Engineer: A lone tryptophan sits beside a patch of phenylalanines on the strands of our target, a bacterial cold-shock DNA-binding domain protein. The binder is a nanobody.

The target sequence: MATGTIKWFNDAKGFGFITPDDESGDVFVHYSNIVGQSGRRTLLEGERVEYEAIEGPKGLQAMNVARAA

The starting nanobody: QVQLQESGGGLVQAGGSLRLSCAASGYNGVIDLMAWYRQAPGKEREFVAAIIDDGRSLYADSVKGRFTISRDNAKNTVYLQMNSLKPEDTAVYYCAAINDENGEVNFYWGQGTQVTVSS

Folding the sequences together gives this model.
């Protein structure tokens, strides 16, 4: 489990990037991987999140992305 | 299937500039998100810059102000103008196309182009 800050999220396209707290490089996030929300899944620039970074053939994509506090 | 071809890499002295290009083929329409990533020896592939089809762009903090991403939608081509290059920018630079296919995200990668910045 990792933590970071939403650098940018395009609500119309449903994707964005997270800046990790540990300086490991910005991570792509897609709306389908946002959890803990009913209705339209979206995030706001500057918002704190918890997530799981994925390693593997799909590369640098965040999973189980949830707002923190 | 989407195919990506990078060009423009090479050897340059610190403080110099390079312009990378990446042409996409095998896709009908305009690609939603095109991006550049890089991988230095012994390190993980890291995000550099991205641009969406309406021209909005974003940058990793380490390159902001030095690198500019742009695209030509008519050619499905993305560019990376790299100015004020530093030895730490040495890496293989990869072009990526990122598509949402009915809720499933697919990353398409080029083969990479080497950028080497000498001190």
């Amino acid at each position: 489990m990792a933590t970071g800050t939403i650098k940018w999220f395009n609500d119309a396209k449903g994707f964005g990037f997270i800046t990790p707290d540990d300086e490991s490089g910005d991570v792509f996030v897609h709306y389908s991987n946002i959890v803990g929300q009913s209705g339209r899944r979206t995030l706001l620039e500057g918002e704190r999140v918890e997530y799981e970074a994925i390693e593997g053939p799909k590369g640098l994509q965040a999973m189980n992305v949830a707002r923190a506090a | 299937q989407v195919q990506l071809q990078e060009s423009g890499g090479g050897l340059v002295q610190a403080g110099g500039s390079l312009r990378l290009s990446c042409a996409a083929s095998g896709y009908n329409g305009v690609i939603d998100l095109m991006a550049w990533y890089r991988q230095a020896p012994g390190k993980e592939r890291e995000f550099v810059a991205a641009i969406i089809d309406d021209g909005r762009s974003l940058y990793a903090d380490s390159v902001k102000g030095r690198f500019t991403i742009s695209r030509d939608n008519a050619k499905n081509t993305v560019y990376l103008q790299m100015n004020s290059l530093k030895p730490e920018d040495t890496a293989v630079y990869y072009c990526a196309a990122i598509n949402d296919e009915n809720g499933e995200v697919n990353f398409y990668w080029g083969q990479g182009t080497q950028v080497t910045v000498s001190s």

How do they meet?

Analyst: The structures are predictions, and every change in binding is a model's assessment of them, not a measurement. Numbering runs sequentially along each chain, with no antibody scheme.

Binder Leu33 in CDR1 rests on target Phe15, Phe17 and Phe28. CDR2 covers the target's tryptophan, Trp8, while CDR3 lies over its Phe28 and His30. Binder Asp32 and Asp53 form salt bridges with target Lys13, as binder Asp61 does with target Lys7.

Engineer: What comes of Leu33Ile in CDR1 with Ile52Tyr in CDR2?

Analyst: The pair ranks far worse than the start. Leu33 lay on the target's phenylalanines and Ile52 on its Trp8 and Phe15, but the variant cannot be placed reliably, so contacts cannot explain the loss.

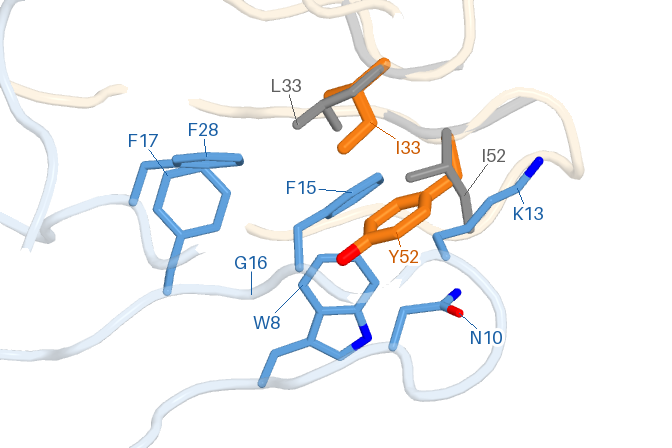
Leu33Ile and Ile52Tyr overlaid on the starting pose, with old side chains gray, new ones orange and target residues, including Trp8 and Phe15, blue. Only one of the repeated predictions is pictured each time, with dashes for its possible hydrogen bonds; the text goes by what most predictions agree on, which may be fewer bonds.

Engineer: And Ile52Asp with Val105Ala in CDR3?

Analyst: This outperforms the start in silico and becomes the running best. Asp52 stays against target Trp8 and trades target Phe15 for a hydrogen bond to Asn10, which isoleucine's side chain cannot make. The smaller Ala105 keeps target Phe28 and His30 but leaves Gln61. Binder Asp32 also reaches target Phe15, and binder Phe107 target Lys58. Neither replacement can be credited alone.

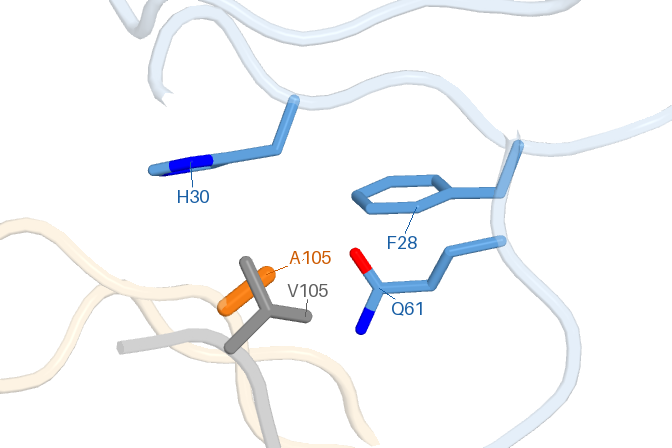
Val105Ala beside target Phe28, His30 and Gln61.

Engineer: On that design, how do Leu58Tyr in CDR2 and Ala105Tyr fare?

Analyst: They are predicted to diminish binding sharply. Tyr105 adds hydrogen bonds with target Asn33, Lys58 and Gln61, yet Tyr58 loses target Phe17. So do binder Ala50 and Leu33, the latter also leaving target Phe28. New polar contacts apparently cannot repay an uncovered aromatic center.

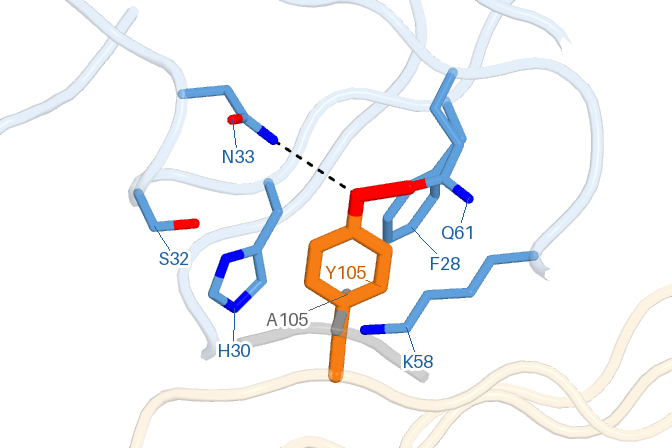
Ala105Tyr among target Phe28, His30, Asn33, Lys58 and Gln61.

Engineer: What about Leu58Glu and Ala105Ser at those positions?

Analyst: They rank far worse than the running best. Glu58 gains a salt bridge to target Lys7 and a hydrogen bond to Trp8, and Ser105 bonds to target Gln61. However, Glu58 gives up target Phe17 and approaches the negatively charged target Asp26, while binder Asp52 slips off Trp8. Repulsion and lost nonpolar contact may outweigh the gains.

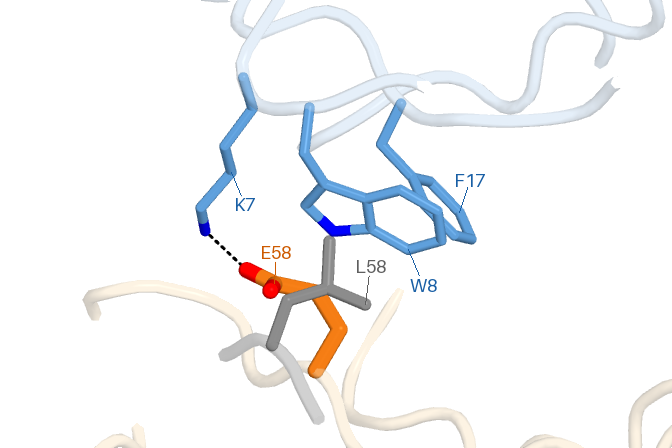
Leu58Glu with target Lys7, Trp8 and Phe17.

Engineer: The next round combines Leu33Tyr with Arg56Phe in CDR2.

Analyst: It is expected to hurt badly. Tyr33 meets target Trp8 and Phe15 but abandons Phe17 and Phe28. Phe56 remains on target Trp8, without arginine's salt bridge to target Glu45. The binder's bridges to target Lys13 from Asp32 and to target Lys58 from Glu104 also vanish, so the cost could lie in both shape and charge.

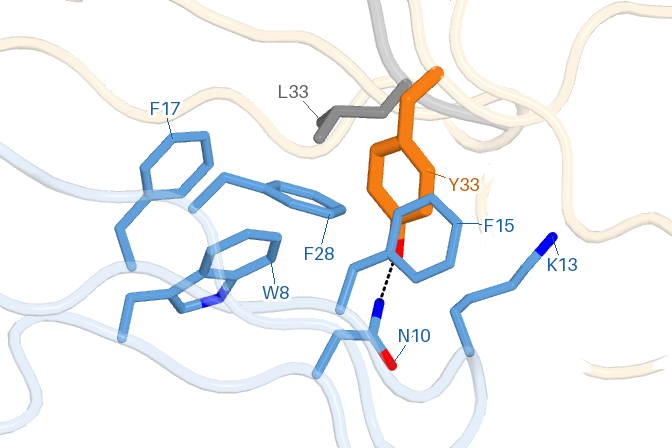
Leu33Tyr near target Trp8, Phe15, Phe17 and Phe28.

Engineer: Suppose Asp52Ile restores the starting residue, alongside Leu58Gly.

Analyst: That underperforms heavily in silico. Ile52 touches target Trp8 and Asn10 but loses the hydrogen bond. Gly58, having no side chain, leaves target Phe17 and only grazes Trp8. Binder Leu33 loses Phe17 too, and binder Asp100 its bond to target His30, suggesting a wider loosening.

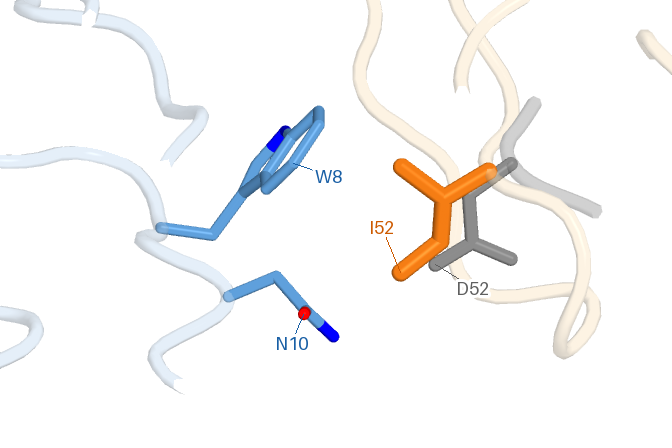
Asp52Ile next to target Trp8 and Asn10.

Engineer: How about Leu58Phe with Phe107Asn in CDR3?

Analyst: The variant ranks far worse. Leu58 covered target Trp8 and Phe17, and Phe107 spread across target Phe28, Lys58, Gly59 and Gln61. No trustworthy arrangement emerges afterward, so the cause stays open.

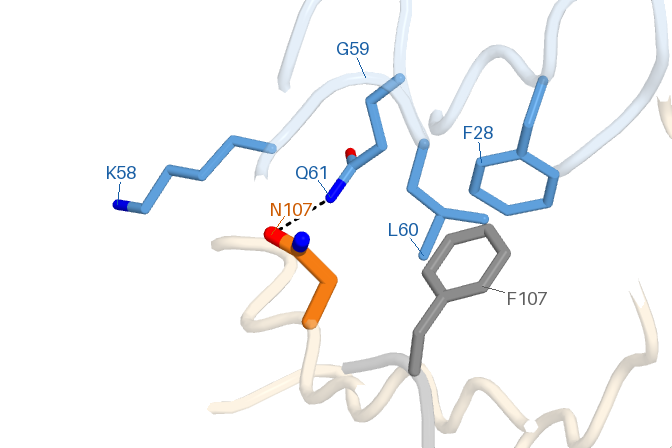
Phe107Asn with target Phe28, Lys58, Gly59, Leu60 and Gln61.

Engineer: What does Asn106Thr in CDR3 do alone?

Analyst: Predicted binding is essentially unchanged, and the running best stays. Either side chain merely brushes target Lys58, so there is probably little to gain or lose.

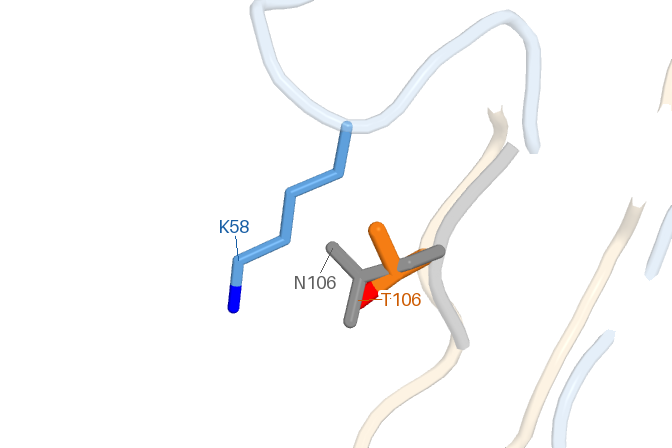
Asn106Thr beside target Lys58.

Engineer: And Ile98Leu with Asp100Gln, in the same loop?

Analyst: They rank about level with the running best and are not kept. Leu98 holds target Phe28 and adds Phe15. Gln100 preserves the hydrogen bond to target His30, touches Phe15 and bonds to the Lys13 backbone. Binder Ala105 gains a backbone hydrogen bond with target Gln61, while binder Phe107 leaves target Lys58. Extra contacts need not improve a design.

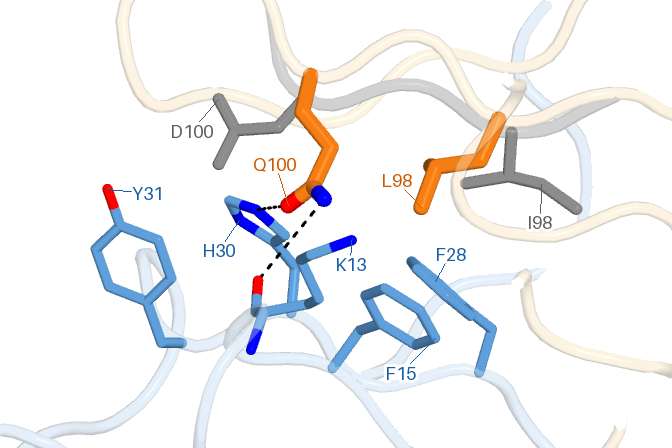
Ile98Leu and Asp100Gln near target Lys13, Phe15, Phe28 and His30.

Engineer: What happens with Leu33Trp by itself?

Analyst: It is predicted to diminish binding greatly. Like tyrosine, Trp33 lies against target Trp8 and Phe15 and loses Phe17 and Phe28. The broad ring probably cannot settle where leucine fits, and a new contact between binder Arg45 and target Leu60 does not compensate.

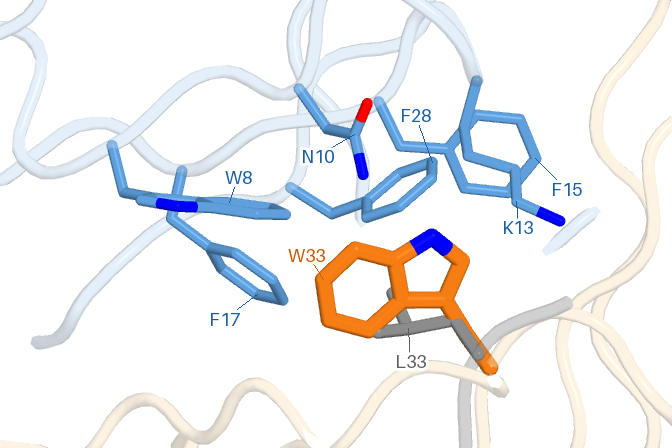
Leu33Trp among target Trp8, Phe15, Phe17 and Phe28.

Engineer: Then consider Leu33Ile with Gly103Asp in CDR3.

Analyst: The pair ranks worse. Asp103 forms a hydrogen bond to target Tyr31, which glycine only skimmed. But Ile33 loses target Phe17 while keeping Phe15 and Phe28, and binder Asp32 loses its salt bridge to target Lys13. Those CDR1 losses may be responsible, though this round doesn't separate the replacements.

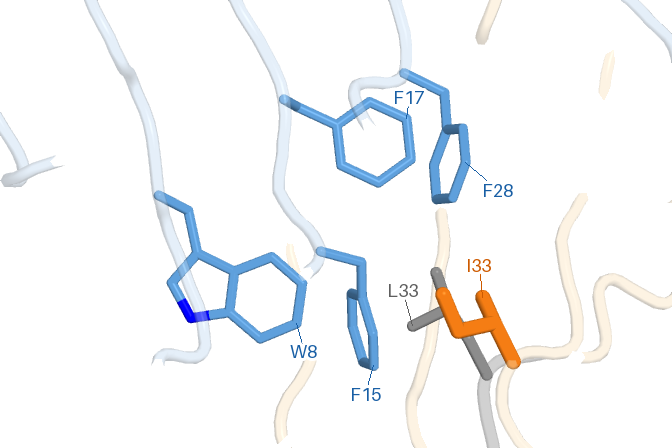
Leu33Ile facing target Trp8, Phe15, Phe17 and Phe28.

Engineer: How does Leu33Trp do with Glu104Tyr in CDR3?

Analyst: Together they are expected to hurt severely. They remove the leucine from the target's phenylalanines and the charge that paired with target Lys58. The variant's placement is too uncertain to say what the new rings touch.

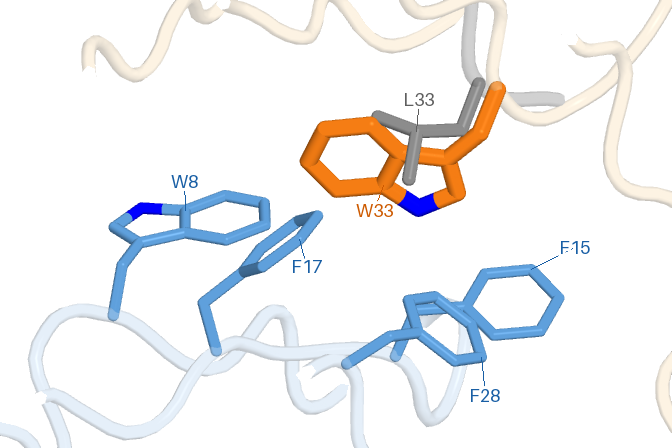
Leu33Trp with target Trp8, Phe15, Phe17 and Phe28.

Engineer: What about Leu58Pro alone?

Analyst: It is predicted to boost binding and joins the running best. Pro58 keeps both target Trp8 and Phe17, which tyrosine, glutamate and glycine did not. Proline's compact ring often sits well on aromatic faces and restricts the backbone. Either property might help, but its unchanged partners don't explain the gain. Meanwhile, target Lys58 swaps its salt bridge with binder Glu104 for a hydrogen bond with binder Asn106.

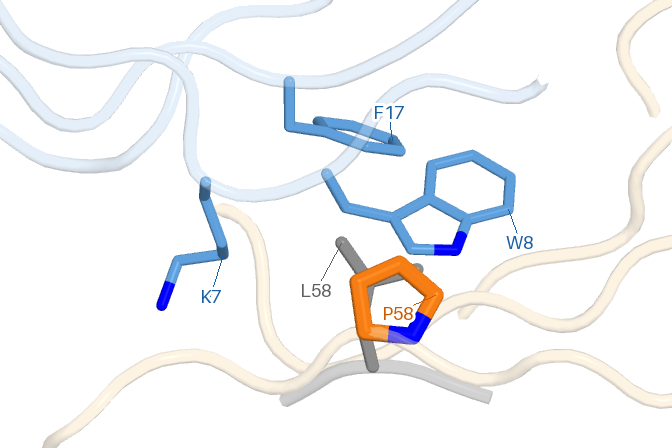
Leu58Pro beside target Lys7, Trp8 and Phe17.

Engineer: With proline in place, what does Leu33Ile do on its own?

Analyst: It underperforms in silico. Ile33 touches target Trp8 and Phe15 but no longer Phe17 or Phe28. Isoleucine matches leucine in size and branches closer to the backbone, so shape seems to matter here beyond hydrophobicity.

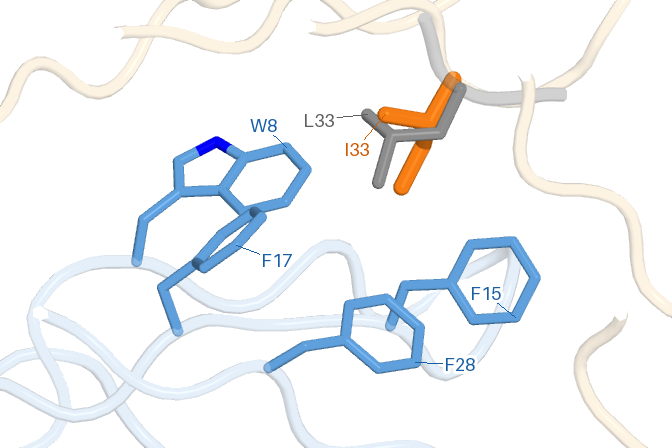
Leu33Ile near target Trp8, Phe15, Phe17 and Phe28.

Engineer: And Ala105Thr with Phe107Ser?

Analyst: They rank far worse than the running best. Ala105 lay on target Phe28 and His30, and Phe107 on target Phe28, Lys58 and Gln61. As in the round containing Phe107Asn, no dependable complex is predicted. Losing the ring is a plausible shared cause, but neither round isolates it.

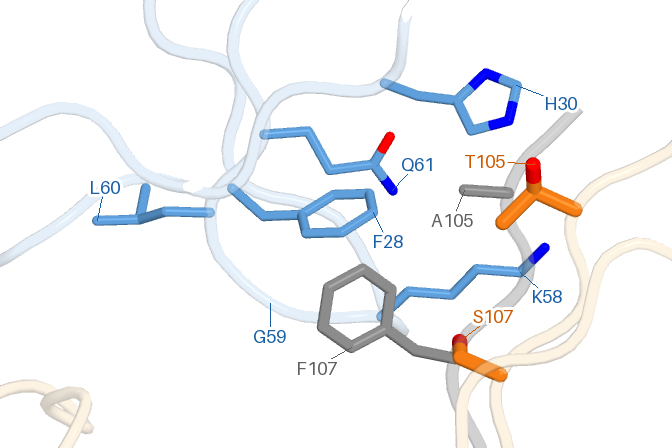
Ala105Thr and Phe107Ser by target Phe28, His30, Lys58 and Gln61.

Engineer: What follows from Arg56Ser with Asn106Thr?

Analyst: They are expected to help, and both are carried forward. Ser56 stays against target Trp8 and hydrogen-bonds to it, whereas arginine bonded to target Asn10. Thr106 drops the bond to target Lys58 and finds no lasting partner. Asn106Thr was neutral earlier, which points toward serine, although that was in a different design.

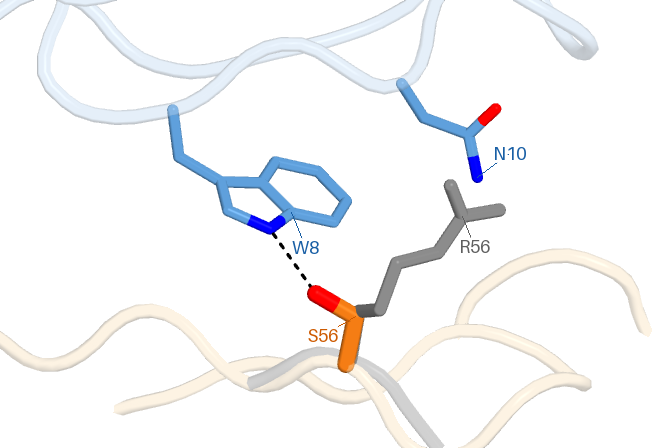
Arg56Ser with target Trp8 and Asn10.

Engineer: Which design is best overall?

Analyst: The one carrying Ile52Asp, Arg56Ser, Leu58Pro, Val105Ala and Asn106Thr. It ranks far better than the start, and its interface is predicted with confidence.

Its sequence: QVQLQESGGGLVQAGGSLRLSCAASGYNGVIDLMAWYRQAPGKEREFVAAIDDDGSSPYADSVKGRFTISRDNAKNTVYLQMNSLKPEDTAVYYCAAINDENGEATFYWGQGTQVTVSS

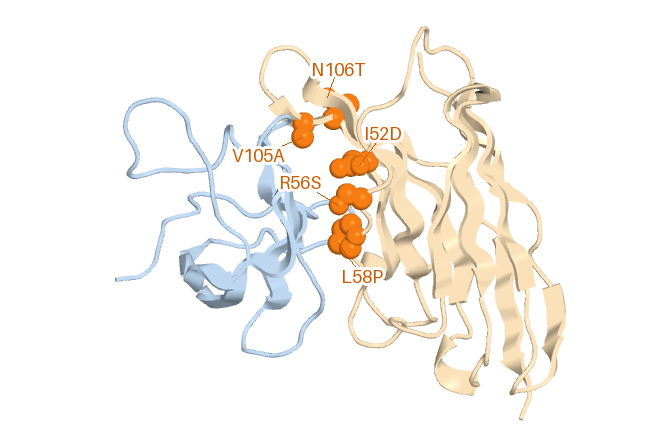
The final complex, with the target pale blue, the binder pale orange and side chains that differ from the start as orange spheres.

Engineer: So what does this target want from a binder?

Analyst: The predictions favor close nonpolar cover of its aromatic patch, especially target Phe17. That means leucine at binder position 33 and proline, ahead of leucine, at 58, supported by binder Phe47 and Ala50. Around target Trp8, the best design uses short hydrogen-bonding side chains, Asp52 and Ser56. Over target Phe28 it places the nonpolar Ile98, Ala105 and Phe107. Binder aspartates 32, 53 and 61 pair with target Lys13 and Lys7, and binder Asp100 bonds to target His30 and Tyr31.

The predictions disfavor aromatic rings or isoleucine at binder position 33. Less certainly, since those replacements came in pairs, they disfavor aromatics, glutamate or glycine at 58 and small polar residues at 107. Above all, they argue against gaining polar contacts at the rim while uncovering the target's phenylalanines.